# Nanobody substitutions against a BrnT family toxin

The target was a BrnT family toxin from Pseudomonadota.

Target sequence: MEFEWDPAKDEANRRKHGLSFFQAIRAFYGRPLTLPGREHNGELRSLTIGRIETLLVVSVVHTDRAGRTRLISARPASRRERELFHGFEAREN

Starting nanobody, numbered sequentially: QVQLVESVGGLVQPGDSLRLSCAASGPGFDNYVMAWFRQVPGKEREFVSHIFKNGITKYADSVEGRFTISRDSAKRTVYLQMNTLAPEDTAAYYCAALLLDLDDNDYELEIDSWGQGTLVTVSS

This is the structural model for those sequences.
């Protein structure tokens, strides 16, 4: 899986959420939970919830760009997102 | 846009079970969160249950433990198994297709399409 992002968005995301897009890449490894979103202005975005550290689950908005995964935003998962993710992890254990 | 058709409901006795199905036609079934809502005449539609494509479910408190939602991607169909039915479960039941509306990590589940509704009556 290949990743890309706008460096300006990465810097803004780091300031806002304390998380760089490079750190967020790890959310796509292991068993991430990916939920597709509705299309807006020709762009189909998805939400990926994944574990990047033992105690850290993150939520990443992304889109497909010519076979690459373009990161749009990343933050620590909300309580609701963590609950959804933990339910997902528990099904196969 | 997906079109949704619910199975025929019915008249049942308290304690009975009933299974509803909802067939989807049109593109994109796998992208939807599928849901059931219900409406007692004169009241607002209320959430009953939804299910993500990966099988994760959520239920309203009033039906948890009694109702089970499931989906079959090959048949493009969602089901609601209703057990231990009571008179308060009497309502028109609606199938719905929902999408995540994503903007900068904020998301909402938004109704994209409704079914026509099917009446379930539990005698009192």
């Amino acid at each position: 899986m290949e990743f890309e992002w706008d460096p300006a968005k990465d810097e803004a995301n780091r300031r806002k959420h304390g998380l760089s897009f490079f750190q967020a890449i790890r959310a796509f490894y292991g068993r991430p939970l990916t939920l597709p979103g509705r299309e807006h202005n020709g762009e189909l975005r998805s939400l990926t919830i994944g574990r990047i550290e033992t105690l850290l689950v993150v939520s990443v908005v992304h889109t497909d760009r010519a076979g690459r995964t373009r990161l749009i935003s990343a933050r620590p998962a909300s309580r609701r997102e963590r609950e959804l993710f933990h339910g997902f992890e528990a099904r196969e254990n | 846009q997906v079109q949704l058709v619910e199975s025929v409901g019915g008249l049942v006795q308290p304690g009975d079970s009933l299974r509803l199905s909802c067939a989807a036609s049109g593109p994109g079934f796998d992208n939807y969160v599928m849901a059931w809502f219900r409406q007692v005449p004169g009241k607002e539609r209320e959430f009953v249950s939804h299910i993500f494509k990966n099988g994760i479910t959520k239920y309203a408190d009033s039906v948890e433990g009694r109702f089970t939602i499931s989906r079959d991607s090959a048949k493009r169909t969602v089901y609601l198994q209703m057990n231990t039915l009571a008179p308060e479960d009497t309502a028109a039941y609606y199938c719905a297709a929902l999408l995540l509306d994503l903007d900068d990590n904020d998301y909402e589940l938004e109704i994209d399409s409704w079914g026509q509704g099917t009446l379930v009556t539990v005698s009192s």

All structures and binding outcomes here were computed, not measured.

## L100T

L100T in CDR3 weakened the modelled interaction. Leucine had packed against target L35 and P36 while its backbone hydrogen-bonded to that of target R38. Threonine gave no reliable pose, perhaps because it offers less nonpolar surface.

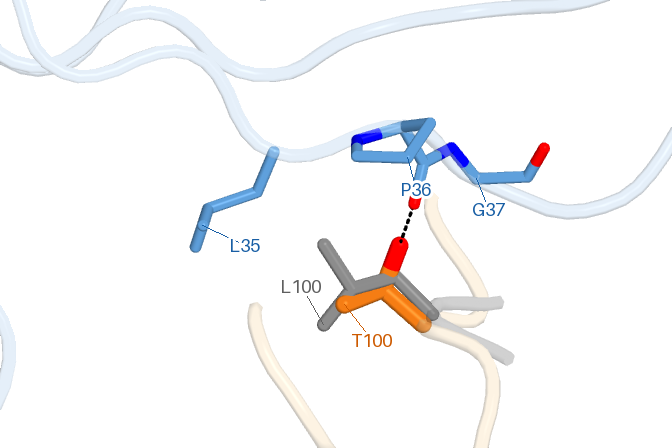
L100T (old side chain gray, new orange) beside target L35, P36 and G37 (blue). In every panel, a dashed line is a polar contact in that particular model; the description keeps to bonds found in a majority of the models.

## L100V

L100V underperformed the incumbent in silico, and the complex could not be modelled confidently. Valine is hydrophobic but shorter than leucine, suggesting that reach toward target L35 also mattered.

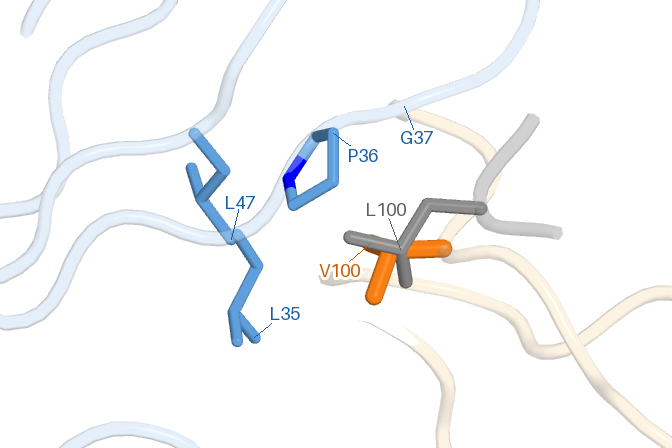
L100V with target L35, P36, G37 and L47.

## Y107L

Y107L in CDR3 was predicted to diminish binding. Tyrosine had lain against target L47, R80 and E81, hydrogen-bonding to R80. Leucine left the pose uncertain, plausibly because it lacks both the broad ring and the polar group.

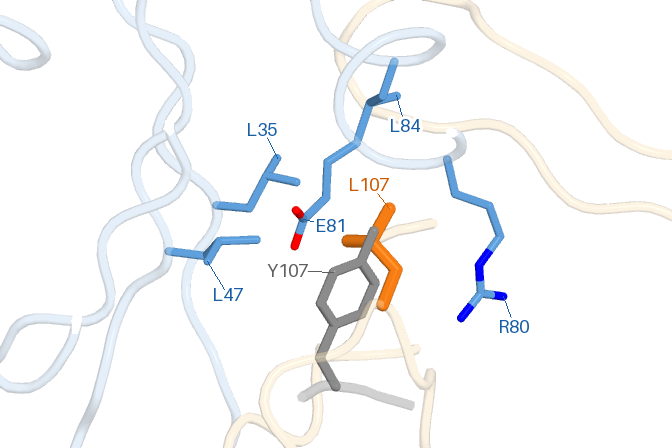
Y107L with target L47, R80, E81 and L84.

## I56D/L100V/D112E

I56D/L100V/D112E was predicted to be damaging, with no dependable pose. The candidate put a charge where CDR2 residue I56 had met hydrophobic target L84 and F88, while binder D112 had only grazed target R38. L100V had already underperformed alone, so the other substitutions could not be judged.

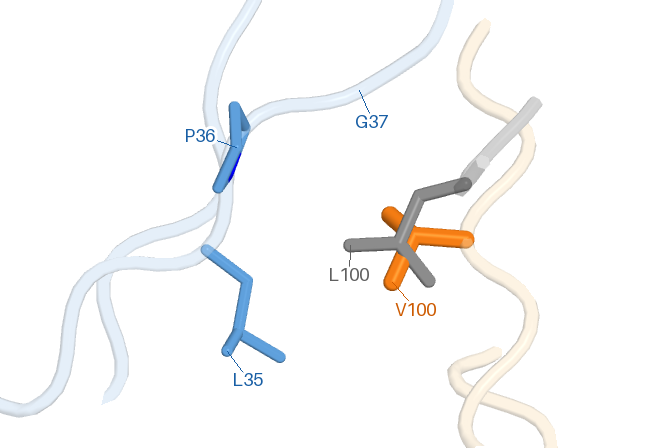
L100V with target L35, P36 and G37.

## L102I

L102I in CDR3 strengthened the modelled interaction and became the incumbent. Isoleucine kept leucine's contacts with target G37, R45, S46 and L47 and added V61, so its branching probably fitted this site better. Elsewhere, binder D103 gained a backbone hydrogen bond to target R45.

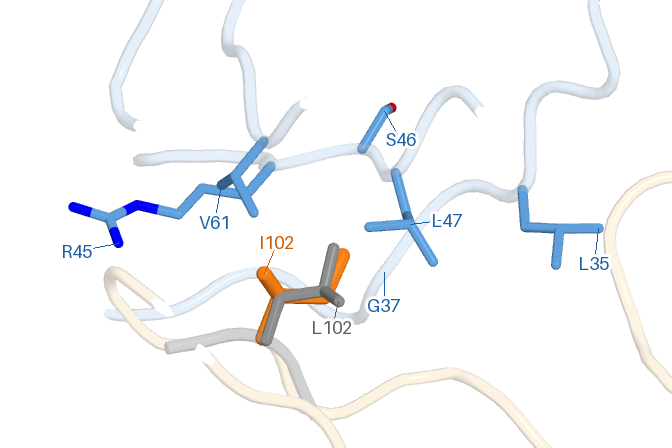
L102I with target G37, R45, S46, L47 and V61.

## L99S/I102M

L99S/I102M underperformed by a wide margin in silico and yielded no reliable pose. Serine removed the leucine side chain resting on target R38, and flexible methionine replaced the isoleucine against target L47 and V61. Either could have loosened CDR3.

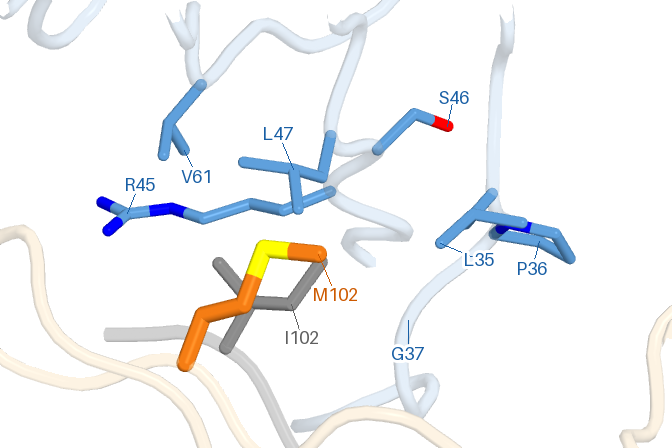
I102M with target G37, R45, L47 and V61.

## F52H/D103Y/E110D

F52H/D103Y/E110D was predicted to be tolerated, and the incumbent stayed. In CDR2, histidine only brushed target L35 and L84, where phenylalanine had packed. Position 103 lost its backbone hydrogen bond to target R45, and position 110 remained marginal. A new salt bridge between binder D101 and target R38 may have offset the losses.

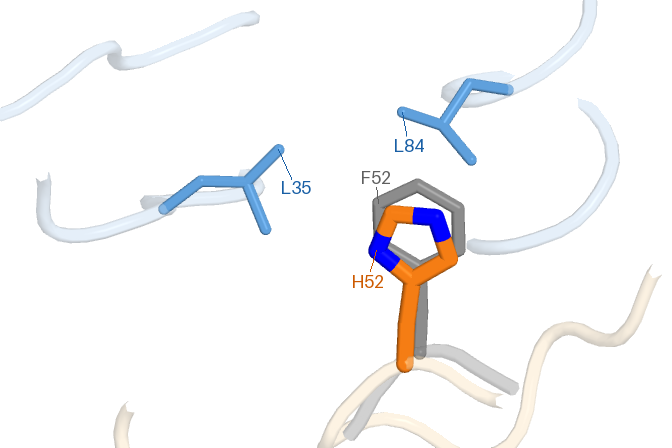
F52H with target L35 and L84.

## D103G

D103G left the modelled interaction about unchanged and was not adopted. Glycine kept the backbone hydrogen bond to target R45, suggesting that the aspartate side chain was dispensable. Binder I102 also gained a backbone bond to R45.

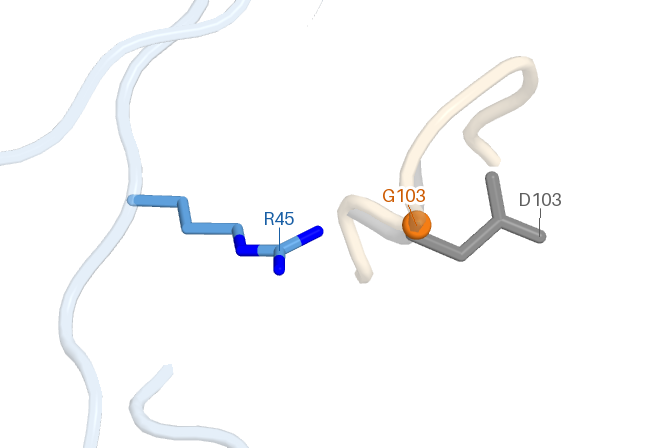
D103G with target R45.

## N31V/I56Q/L99V

N31V/I56Q/L99V was predicted to diminish binding. In the incumbent, CDR1 residue N31 had touched target P36, I56 had met target L84, G87 and R91, and L99 had rested on target R38. Greater polarity at 56 or shorter reach at 99 might have hurt, but the uncertain pose could not distinguish them.

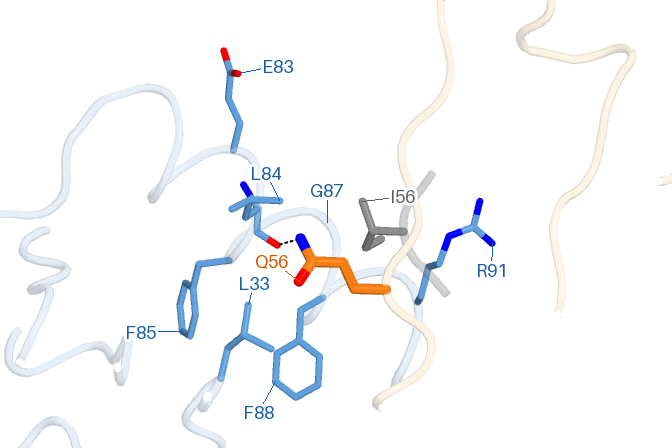
I56Q with target L33, L84, G87, F88 and R91.

## N54L/L100W/D112E

N54L/L100W/D112E weakened the modelled interaction, leaving no trustworthy pose. In CDR2, N54 had contacted target F88 and made a backbone hydrogen bond to R91, while binder D112 had formed a salt bridge with target R38. Tryptophan may have crowded leucine's site against target L35 and L47, though its effect was not isolated.

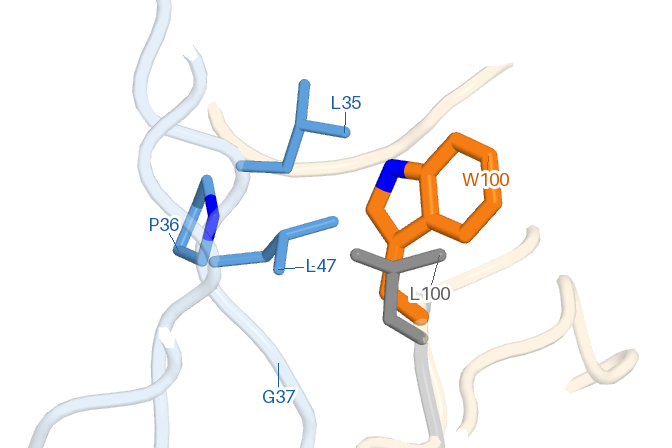
L100W with target L35, P36, G37 and L47.

## Y107W/E108K

Y107W/E108K outperformed the incumbent in silico, and both substitutions were carried forward. Tryptophan kept tyrosine's packing on target L47 and E81 and the hydrogen bond to E81. It also packed against target R80 and L84, with a backbone hydrogen bond to R80. Position 108 made no persistent contact before or after. The larger ring seemed the likelier cause, although the charge reversal could have contributed.

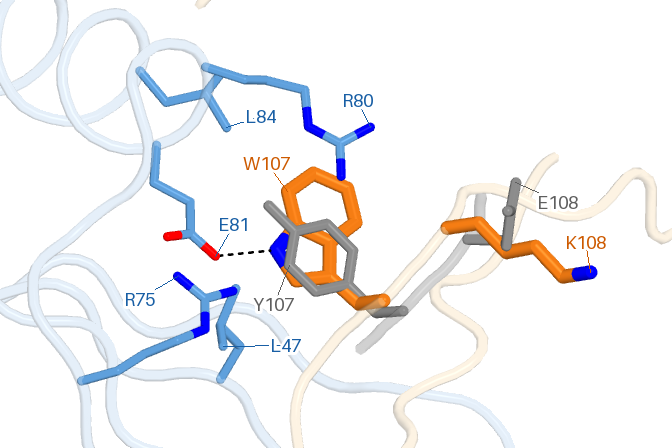
Y107W/E108K with target L47, R75, R80, E81 and L84.

## I102L/W107Y

Restoring the starting residues with I102L/W107Y was predicted to be severely damaging. Leucine lost target V61, and tyrosine retained only packing on target E81. Binder D104 also lost its salt bridge to target R45 and backbone bond to S73. Since binder K108 remained, it apparently could not sustain the gains alone.

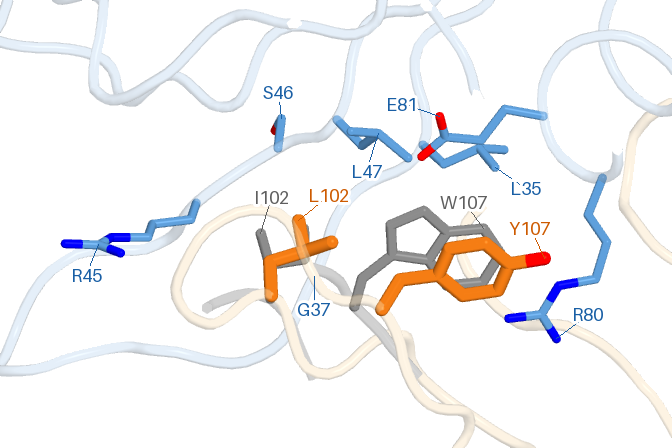
I102L/W107Y with target R45, S46, L47, R80 and E81.

## L100S/D101L

With L100S/D101L, the modelled interaction became much weaker and no confident pose emerged. Serine removed the bulk against target L35 and L47, echoing the other small residues tried at 100. Leucine at 101 could not reproduce aspartate's hydrogen bond to target H40 or complement the charge of target R38.

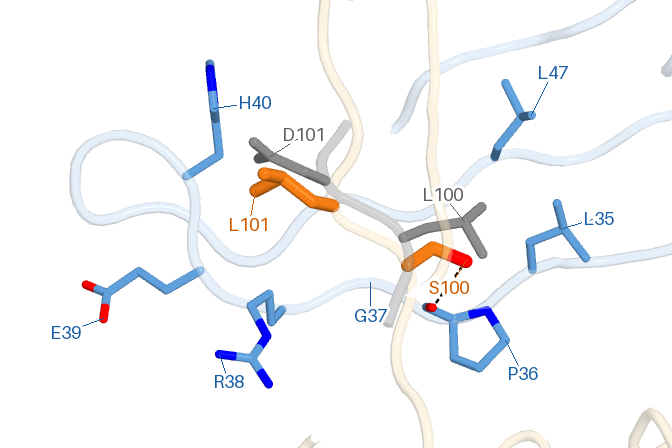
L100S/D101L with target L35, R38, H40 and L47.

## N54P/L100I/D103G

N54P/L100I/D103G was predicted to boost binding and became the incumbent. Proline made a backbone hydrogen bond to target R91, which asparagine had by then only skimmed, while binder G55 lost its own. Isoleucine kept target L35 and the backbone pairing with R38 but lost L47. Position 103 stayed peripheral.

Binder I56 gained packing on target L33, and binder I102 bonded to target R45 through its backbone, as with D103G alone. Proline may have stiffened CDR2, but no single substitution could be credited.

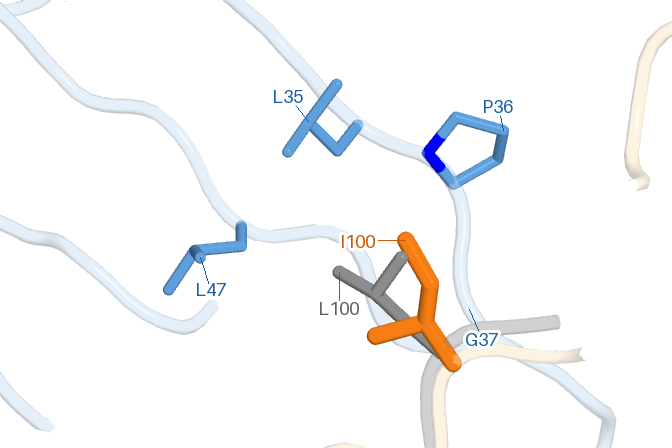
L100I with target L35, P36, G37 and L47.

## I56M/I100N

I56M/I100N sharply underperformed the incumbent in silico, without a reliable pose. The isoleucines had covered target L33, L84 and F88 from position 56, and target L35 from position 100. Polar asparagine probably suited this hydrophobic surface poorly, while methionine's share remained unknown.

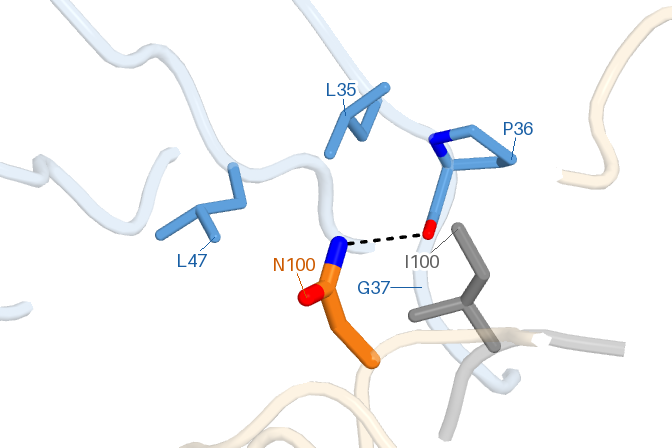
I100N with target L35, P36, G37 and L47.

## N105P

N105P in CDR3 was predicted to diminish binding. The backbone hydrogen bond to target R75 survived, but binder I102 and D104 lost their bonds to target R45, and D104 its bond to S73. Binder D106 gained a salt bridge with target R75 but approached the like-charged E81. Proline's rigid ring probably displaced the neighbouring loop.

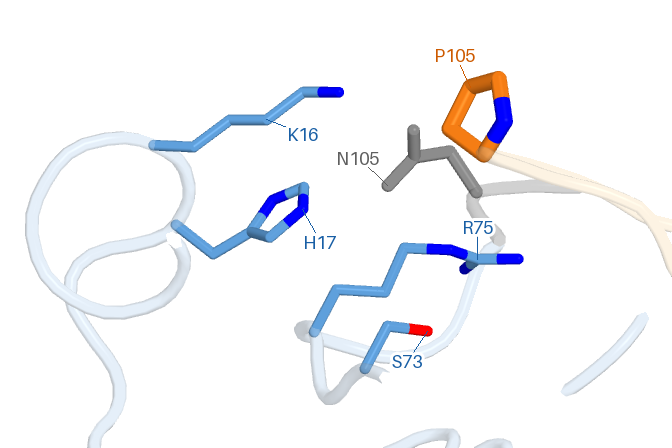
N105P with target K16, H17, S73 and R75.

## F52M/G55T

F52M/G55T in CDR2 weakened the modelled interaction. Methionine kept phenylalanine's contact with target L35 but lost L84. Threonine packed on target R91 and bonded to it through the backbone, where glycine had scarcely touched. However, binder P54 lost its bond to R91 and binder I56 left target F88, losses that apparently outweighed the gain.

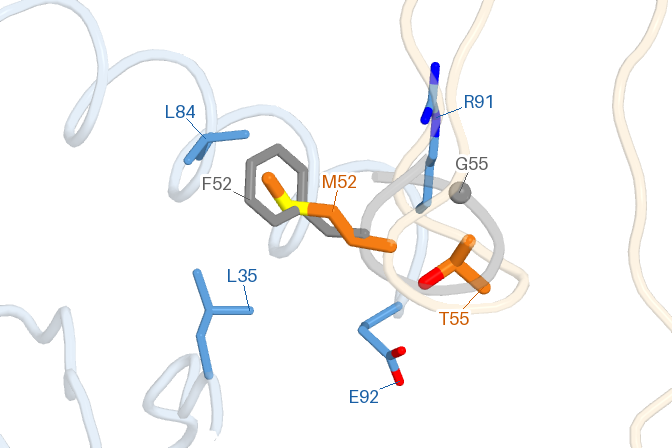
F52M/G55T with target L35, L84, R91 and E92.

## Final design

The best candidate carried N54P/L100I/L102I/D103G/Y107W/E108K. It far outperformed the starting nanobody in silico, with a confidently predicted interface.

Final sequence: QVQLVESVGGLVQPGDSLRLSCAASGPGFDNYVMAWFRQVPGKEREFVSHIFKPGITKYADSVEGRFTISRDSAKRTVYLQMNTLAPEDTAAYYCAALLIDIGDNDWKLEIDSWGQGTLVTVSS

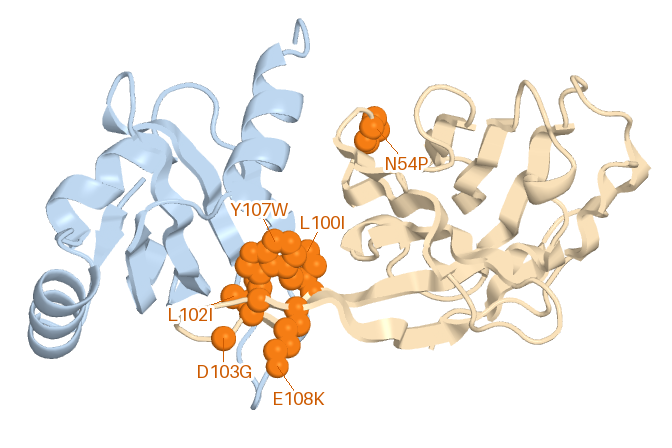
The final complex, with the target pale blue, the binder pale orange and substituted side chains as orange spheres.

## What the predictions favor

The predictions favor hydrophobic CDR3 anchors of the right size and shape. Position 100 suits leucine or isoleucine against target L35, with its backbone paired to R38. Position 102 prefers isoleucine, reaching target L47 and V61. Position 107 favors a large aromatic, best tryptophan among those tried, spanning target L47, R80, E81 and L84.

In CDR2, the favored arrangement has F52 and I56 covering target L33, L35, L84 and F88, with P54 bonded to R91, although histidine at 52 was tolerated in combination. Around the anchors, binder L99 and D101 rest on target R38, while acidic D104 pairs with target K9 and R45, and E110 with R38. Position 103 needs no side chain.

The models argue against small or polar residues at 100, leucine at 107 and proline at 105. Polar residues at 56, smaller ones at 99 and tryptophan at 100 also look unfavorable, but were tested only alongside other substitutions.